User: The target is UPF0102 protein BFP76_01445 from Amylibacter.

Target sequence: MNASQNYHAGQIAEEIVAQKYVAAGFDVISKRYRRREGEIDLVLGHKDKLYFVEVKKSSSFDKAAERINLHQISRIKNAAMRFLVDTGRKLETEMRFDAALVNGVGQVKVIANAF

Starting minibinder: MDFEKMSLLELYREQRAAWKSNPELNLKFIKAIARKSDELGLNADIEIHFNANGDPVFSPPFGSEEDYKEWLKAQ

Predicted complex (target, then binder):
Amino acid sequence: MNASQNYHAGQIAEEIVAQKYVAAGFDVISKRYRRREGEIDLVLGHKDKLYFVEVKKSSSFDKAAERINLHQISRIKNAAMRFLVDTGRKLETEMRFDAALVNGVGQVKVIANAF
Amino acid sequence: MDFEKMSLLELYREQRAAWKSNPELNLKFIKAIARKSDELGLNADIEIHFNANGDPVFSPPFGSEEDYKEWLKAQ
């Protein structure tokens, strides 16, 4: 498994998660938002609220969750604030941070308000 | 705190209580939820619907109708 294949596998997991939210009525606002402050896998919207989703894929939900750490959470929070500035949104915009775990067969578990 | 003795419902409740105030504990509960879900074989897809106020309600697969009903009361 080379680095290009791992990159595409992560992209597929993000697409699976995005489609679950879209099927529920969310809009995809941004994918793989990257700034100096940090990175966000998915930015979804519904009404005036933003949902920042971190996607972790592994062979099981347990193994996927082990890849979440406090440093990454801090970077996600910083990137979300930058996202508000970059898109001209108010700093008091309602935000929610979700974790989406993807297992080896592509099933998705979402923990709402994970961060 | 003994995560292995806690039900999935109890784990979600404790995660919700720790979320804002205790990031380290919150992360431990997130990992415990994932592990418990694997152990119980509760790997059904996410169910999301919007309530009358337009807020998304995420329905964890608890494997128990009673636990699901109790979860909904707190939402």

All structures and binding effects here are computed, with no experimental measurement behind them.

The first trial makes W19R and E24K in the binder. Trp19 rests against target Asn113 and Phe115, and Glu24 against target Leu70. What happens?

Expert: Predicted affinity is about the same, so the starting sequence remains the working design. Arg19 keeps those contacts, adds target Ala114 and hydrogen-bonds to the target's Phe115 backbone, while Lys24 only grazes Leu70. Small gains and losses may cancel.

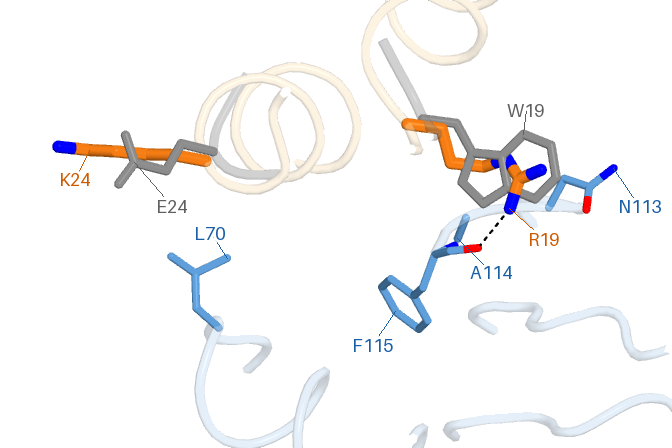
W19R and E24K by target Leu70 and Asn113 to Phe115, with old side chains gray, new ones orange and target residues blue. In every panel, a dashed line is a polar contact in that particular model; the text goes by what most predictions agree on, which may be fewer bonds.

User: What about D38R with D55E? Asp38 hydrogen-bonds to the backbone of target Phe61 and Asp62; Asp55 forms a salt bridge with target Lys49.

Expert: The pair is predicted to diminish binding. Arg38 pairs with Asp62 but loses the backbone bonds, and Glu55 finds no stable partner. Aspartate's short reach may suit both sites.

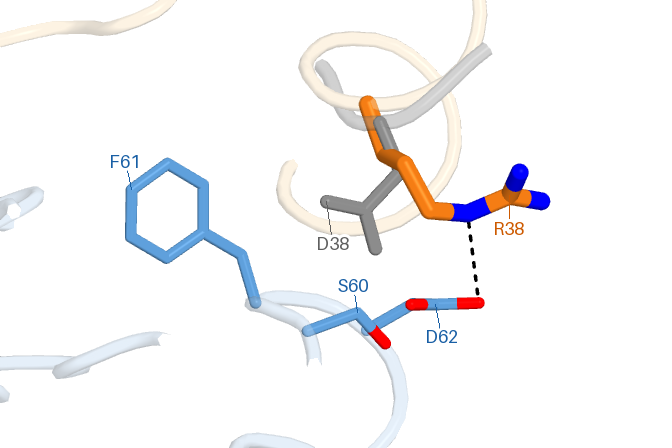
D38R beside target Ser60, Phe61 and Asp62.

User: Y12I now accompanies E24K. Tyr12 brushes target Lys109 and Val110, and Glu24 meets target Leu70. How does that fare?

Expert: It scores below the working design. Lys24 still meets Leu70, but Ile12 has no lasting target contact. Since E24K appeared earlier without a net cost, suspicion falls on the lost tyrosine.

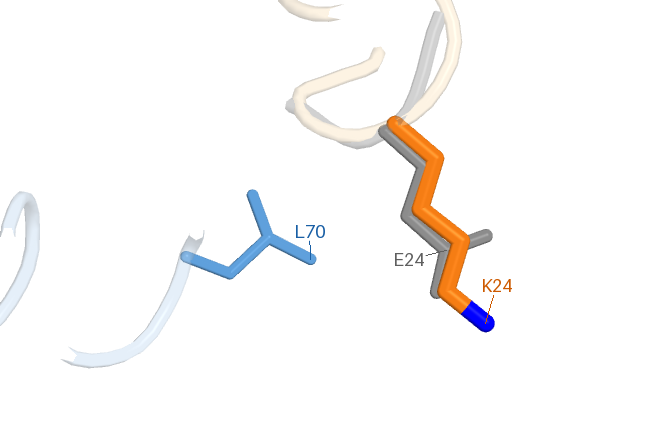
E24K beside target Leu70.

User: And W19S with P61E? Trp19 lies against target Asn113 and Phe115, while binder Pro61 skims target Lys109.

Expert: The modelled interaction gets stronger, and this becomes the working design. Ser19 only brushes target Asn113 and Ala114, and Glu61 makes no consistent contact. These contacts don't explain the gain, though the large indole appears dispensable.

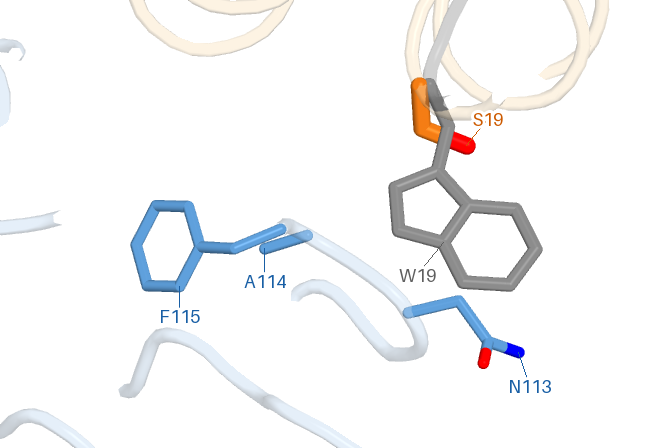
W19S near target Asn113, Ala114 and Phe115.

User: Next are L27E and F58L. Leu27 nestles against target Ile68, Asn69 and Leu70; Phe58 against target Tyr21, Phe26 and Val110. What changes?

Expert: Predicted affinity is far lower. Glu27 hardly engages its patch, and Leu58 retains only Val110. A charge among greasy side chains and the loss of aromatic packing could both contribute.

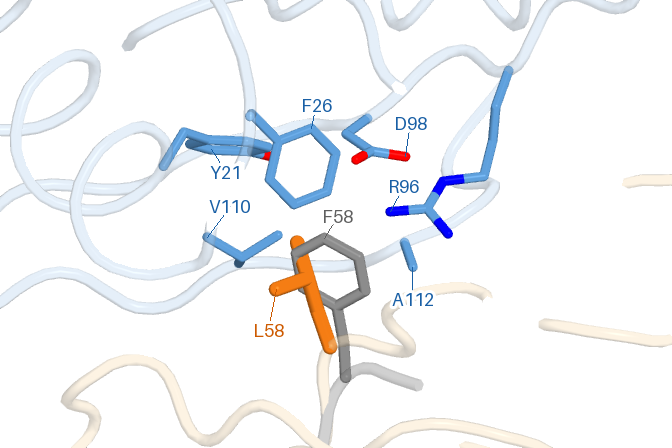
F58L among target Tyr21, Phe26, Val110 and their neighbours.

User: How about N26W and N43Y? Asn26 hydrogen-bonds to the target's Ala114 backbone, and Asn43 contacts target Gln107, bonding through its own backbone.

Expert: This is expected to be a weaker binder. Trp26 reaches target Ile73, Lys77 and Phe115, and Tyr43 touches target Phe61 and Gln107, but both hydrogen bonds disappear. The added bulk apparently fails to compensate.

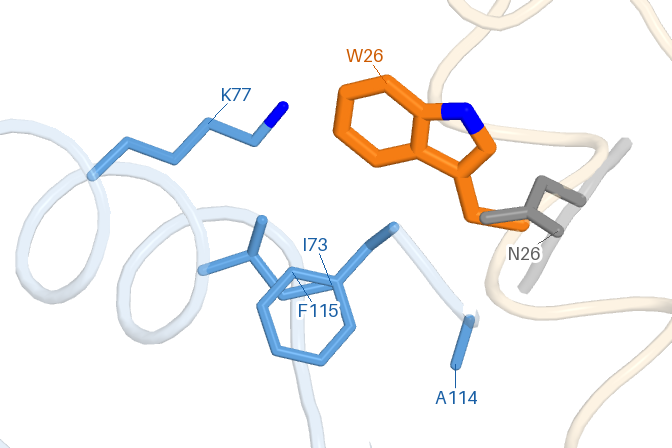
N26W near target Ile73, Lys77, Ala114 and Phe115.

User: Take R35F with F58D. Arg35 forms a salt bridge with target Asp62, and Phe58 sits against target Tyr21, Phe26 and Val110. What follows?

Expert: The modelled interaction gets weaker. Phe35 touches Asp62 but cannot pair with its charge. Asp58 leaves the hydrophobic patch and hydrogen-bonds to target Asn113, while binder Lys31 loses its salt bridge to target Glu66. Any of these could matter.

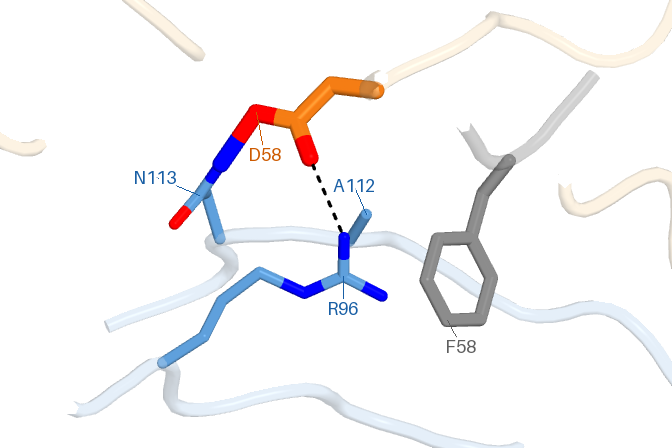
F58D near target Arg96, Ala112 and Asn113, with the old binder superimposed on the new pose.

User: What if N43Y is paired with I48F? Asn43 contacts target Gln107, and Ile48 leans on target Ala24.

Expert: Predicted affinity is essentially unchanged, so neither is kept. Tyr43 again gains target Phe61 and loses the hydrogen bond; Phe48 adds target Phe26. This hints that N26W caused the earlier decline, unless Phe48 offsets a cost here.

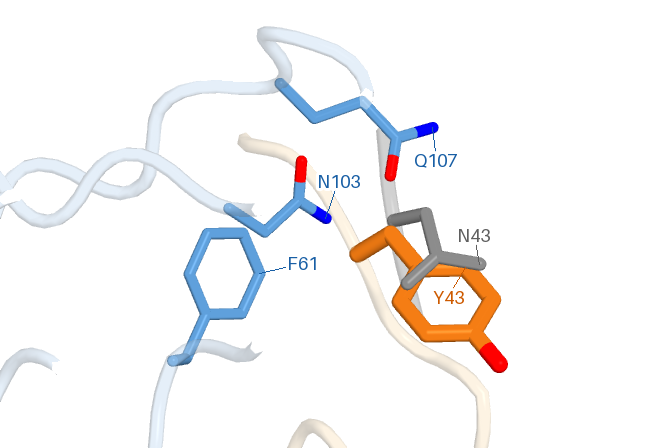
N43Y beside target Phe61, Asn103 and Gln107.

User: Now Y12V and R35L. Tyr12 rests on target Ile111, and Arg35 pairs with target Asp62. What is the result?

Expert: The variant scores below the working design. Val12 falls out of contact, and Leu35 touches Asp62 without a salt bridge. Both changes echo earlier setbacks, suggesting that reach helps at 12 and positive charge at 35, though neither is isolated.

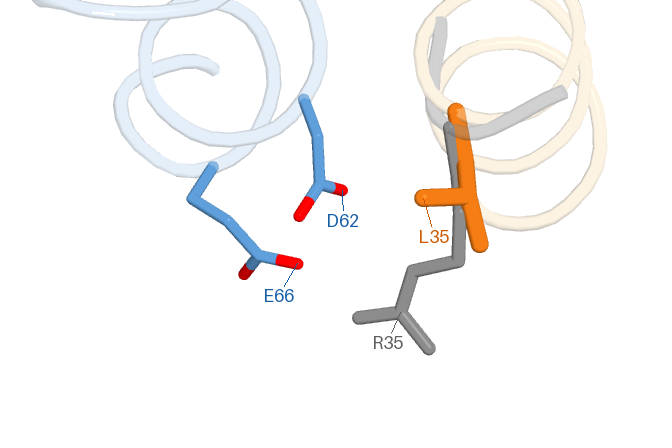
R35L near target Asp62 and Glu66.

User: What do I46F and F50E do? Ile46 contacts target Val110, and Phe50 contacts target His46.

Expert: The modelled interaction holds about level, and the working design stays. Phe46 keeps Val110 and adds target Lys20. Glu50 just brushes target Lys47, which now hydrogen-bonds to the backbone of binder Gly54. That bond may offset the lost ring contact.

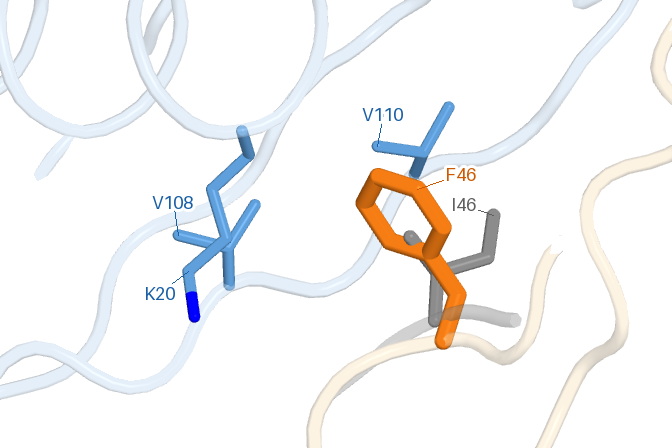
I46F beside target Lys20, Val108 and Val110.

User: Consider D38L with A44V. Asp38 bonds to the backbone of target Phe61 and Asp62, and Ala44 grazes target Val108. How do they do?

Expert: They are predicted to diminish binding. Leu38 touches Asp62 but cannot hydrogen-bond, and Val44 makes only glancing contacts. As with arginine, the likely cost is losing a carboxylate that accepts bonds from backbone NH groups.

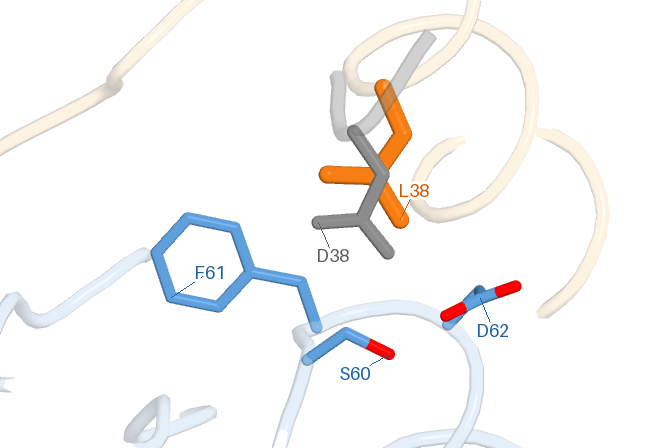
D38L beside target Ser60, Phe61 and Asp62.

User: And N26S with F50E? Asn26 bonds to the target's Ala114 backbone, and Phe50 lies against target His46.

Expert: This pair is predicted to boost binding and joins the working design. Ser26 preserves the Ala114 bond, while Glu50 lightly touches target His46 and Lys47. Binder Gly54 again bonds to Lys47, and binder Ser19 now bonds to the target's Asn113 backbone. Serine may fit this backbone more neatly, but F50E has changed partners, so the credit is uncertain.

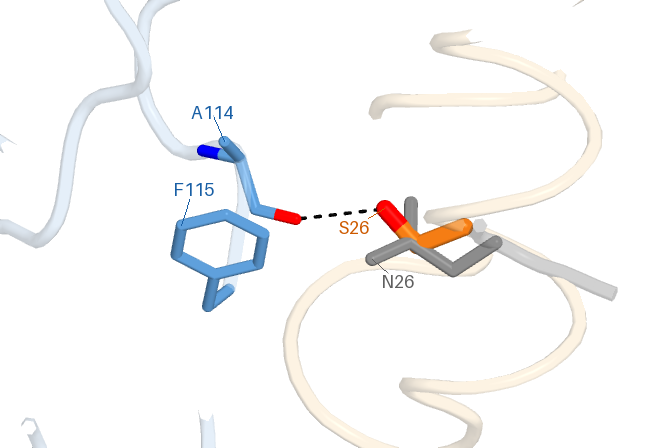
N26S beside target Ala114 and Phe115.

User: Next come Q15R and I33V. Gln15 lies on target Ile111 and bonds to the target's Asn113 backbone; Ile33 skims target Lys109 and Ile111. What happens?

Expert: This is expected to be a much weaker binder. Arg15 bonds to the target's Ala114 backbone instead, and binder Ser19 also loses its bond to Asn113, although Val33 settles on Ile111. The longer arginine may upset the polar network along this stretch.

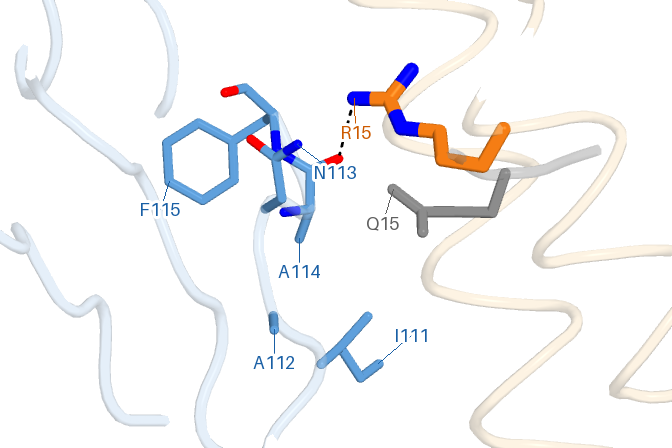
Q15R along target Ile111 to Phe115.

User: What about K31E and D45N? Lys31 forms a salt bridge with target Glu66. Asp45 forms one with target Lys20 and bonds to the target's Val108 backbone.

Expert: Predicted affinity is lower. Glu31 keeps only a contact with target Ala65, and Asn45 disengages. Both salt bridges vanish, and Glu31 brings negative charge to an acidic helix, so poorer charge matching is a plausible cause.

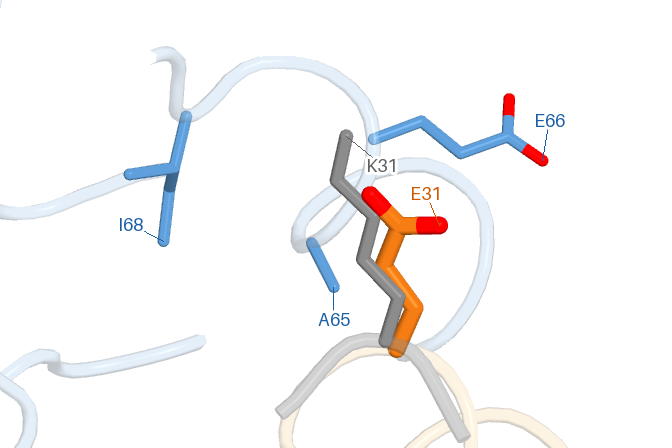
K31E near target Ala65, Glu66 and Ile68.

User: How do Q15I and L27Y compare? Gln15 touches target Ile111 and bonds to target Asn113; Leu27 spans target Ile68, Asn69 and Leu70.

Expert: The modelled interaction gets weaker. Ile15 contacts Ile111 and target Ala114 but offers no hydrogen bond, and Tyr27 holds only Leu70. Hydrophobicity alone seems insufficient: 15 probably needs a well-placed polar tip, and 27 the right shape.

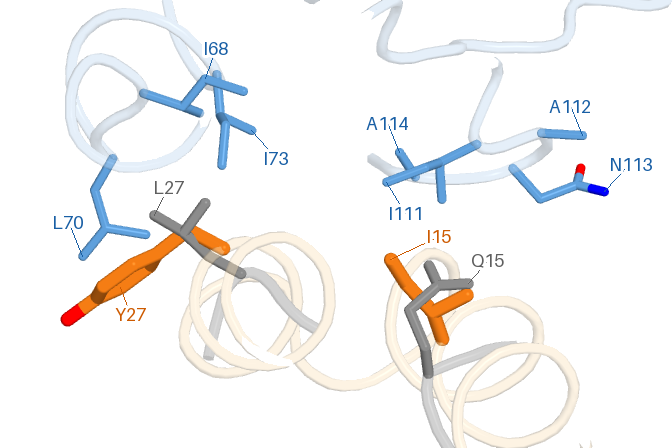
L27Y and Q15I near target Ile68, Leu70 and Ile111 to Ala114.

User: Then K31M with A34G? Lys31 lies along target Ala65 and Glu66, pairing with the latter, and Ala34 touches target Phe61.

Expert: That combination scores below the working design. Met31 keeps the packing without the salt bridge, and Gly34 scarcely reaches Phe61. The missing charge or methyl group could be responsible, and glycine also tends to destabilize helices.

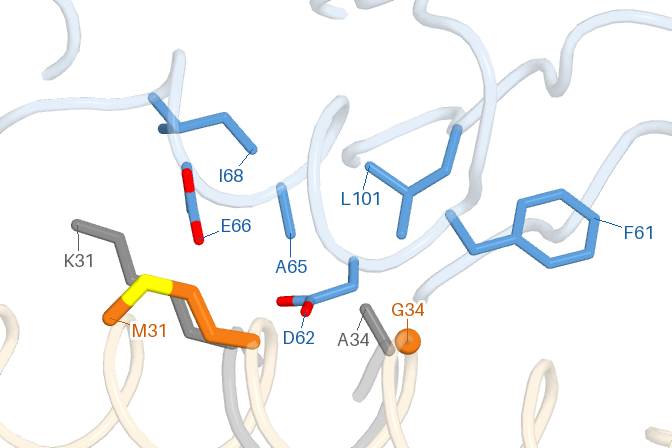
K31M and A34G near target Phe61, Ala65 and Glu66.

User: What of G54L and P56I? Gly54's backbone bonds to target Lys47, and Pro56 rests on target Phe26 and His46.

Expert: They are predicted to diminish binding sharply. Leu54 has no stable contact, Ile56 merely grazes target Arg96, and binder Phe58 loses Phe26. Glycine and proline have unusual backbone preferences, so replacing them may reshape this strand.

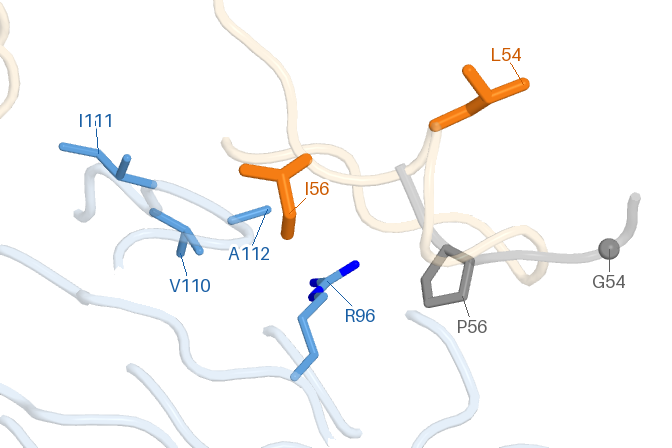
P56I and G54L near target Arg96 and Val110 to Ala112, with the old binder superimposed on the new pose.

User: Which design is best overall, and what does this target want?

Expert: The best carries W19S, P61E, N26S and F50E. It is expected to be a stronger binder than the start, and its interface is predicted with confidence.

Final sequence: MDFEKMSLLELYREQRAASKSNPELSLKFIKAIARKSDELGLNADIEIHENANGDPVFSPEFGSEEDYKEWLKAQ

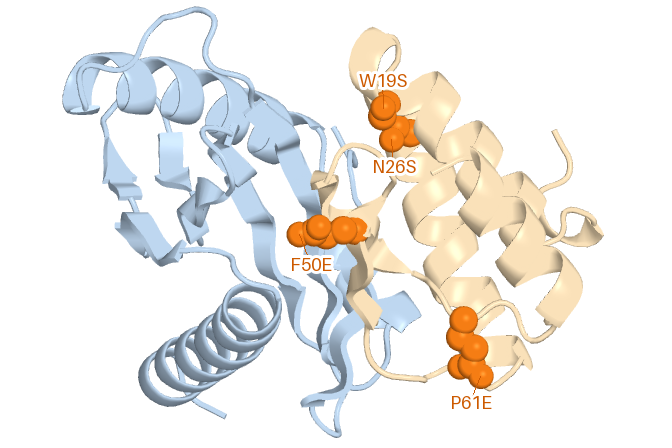
The final complex, with the target pale blue, the binder pale orange and side chains that differ from the start as orange spheres.

Substitutions came in pairs, so each position's role is an inference. The predictions favor well-fitting hydrophobic side chains: binder Leu27 on target Ile68 to Leu70, Ala34 on target Phe61, Tyr12 on target Ile111, and Phe58 among target Tyr21, Phe26 and Val110. Binder Ile30, never varied, covers target Ile111, Ala114 and Phe115.

They also favor polar groups that meet the target's backbone: binder Gln15 and Ser19 at Asn113, Ser26 at Ala114, and Asp38 at Phe61 and Asp62. Charges should be complementary, with binder Lys31 and Arg35 facing target Glu66 and Asp62, and binder Asp45 and Asp55 facing target Lys20 and Lys49. Binder Gly54 and Pro56 seem worth preserving, while positions 43, 46 and 48 appear to tolerate aromatic rings without clear benefit.

The predictions argue against putting charge on the hydrophobic patches, removing salt bridges, and trading hydrogen bonds to the target's backbone for bulk.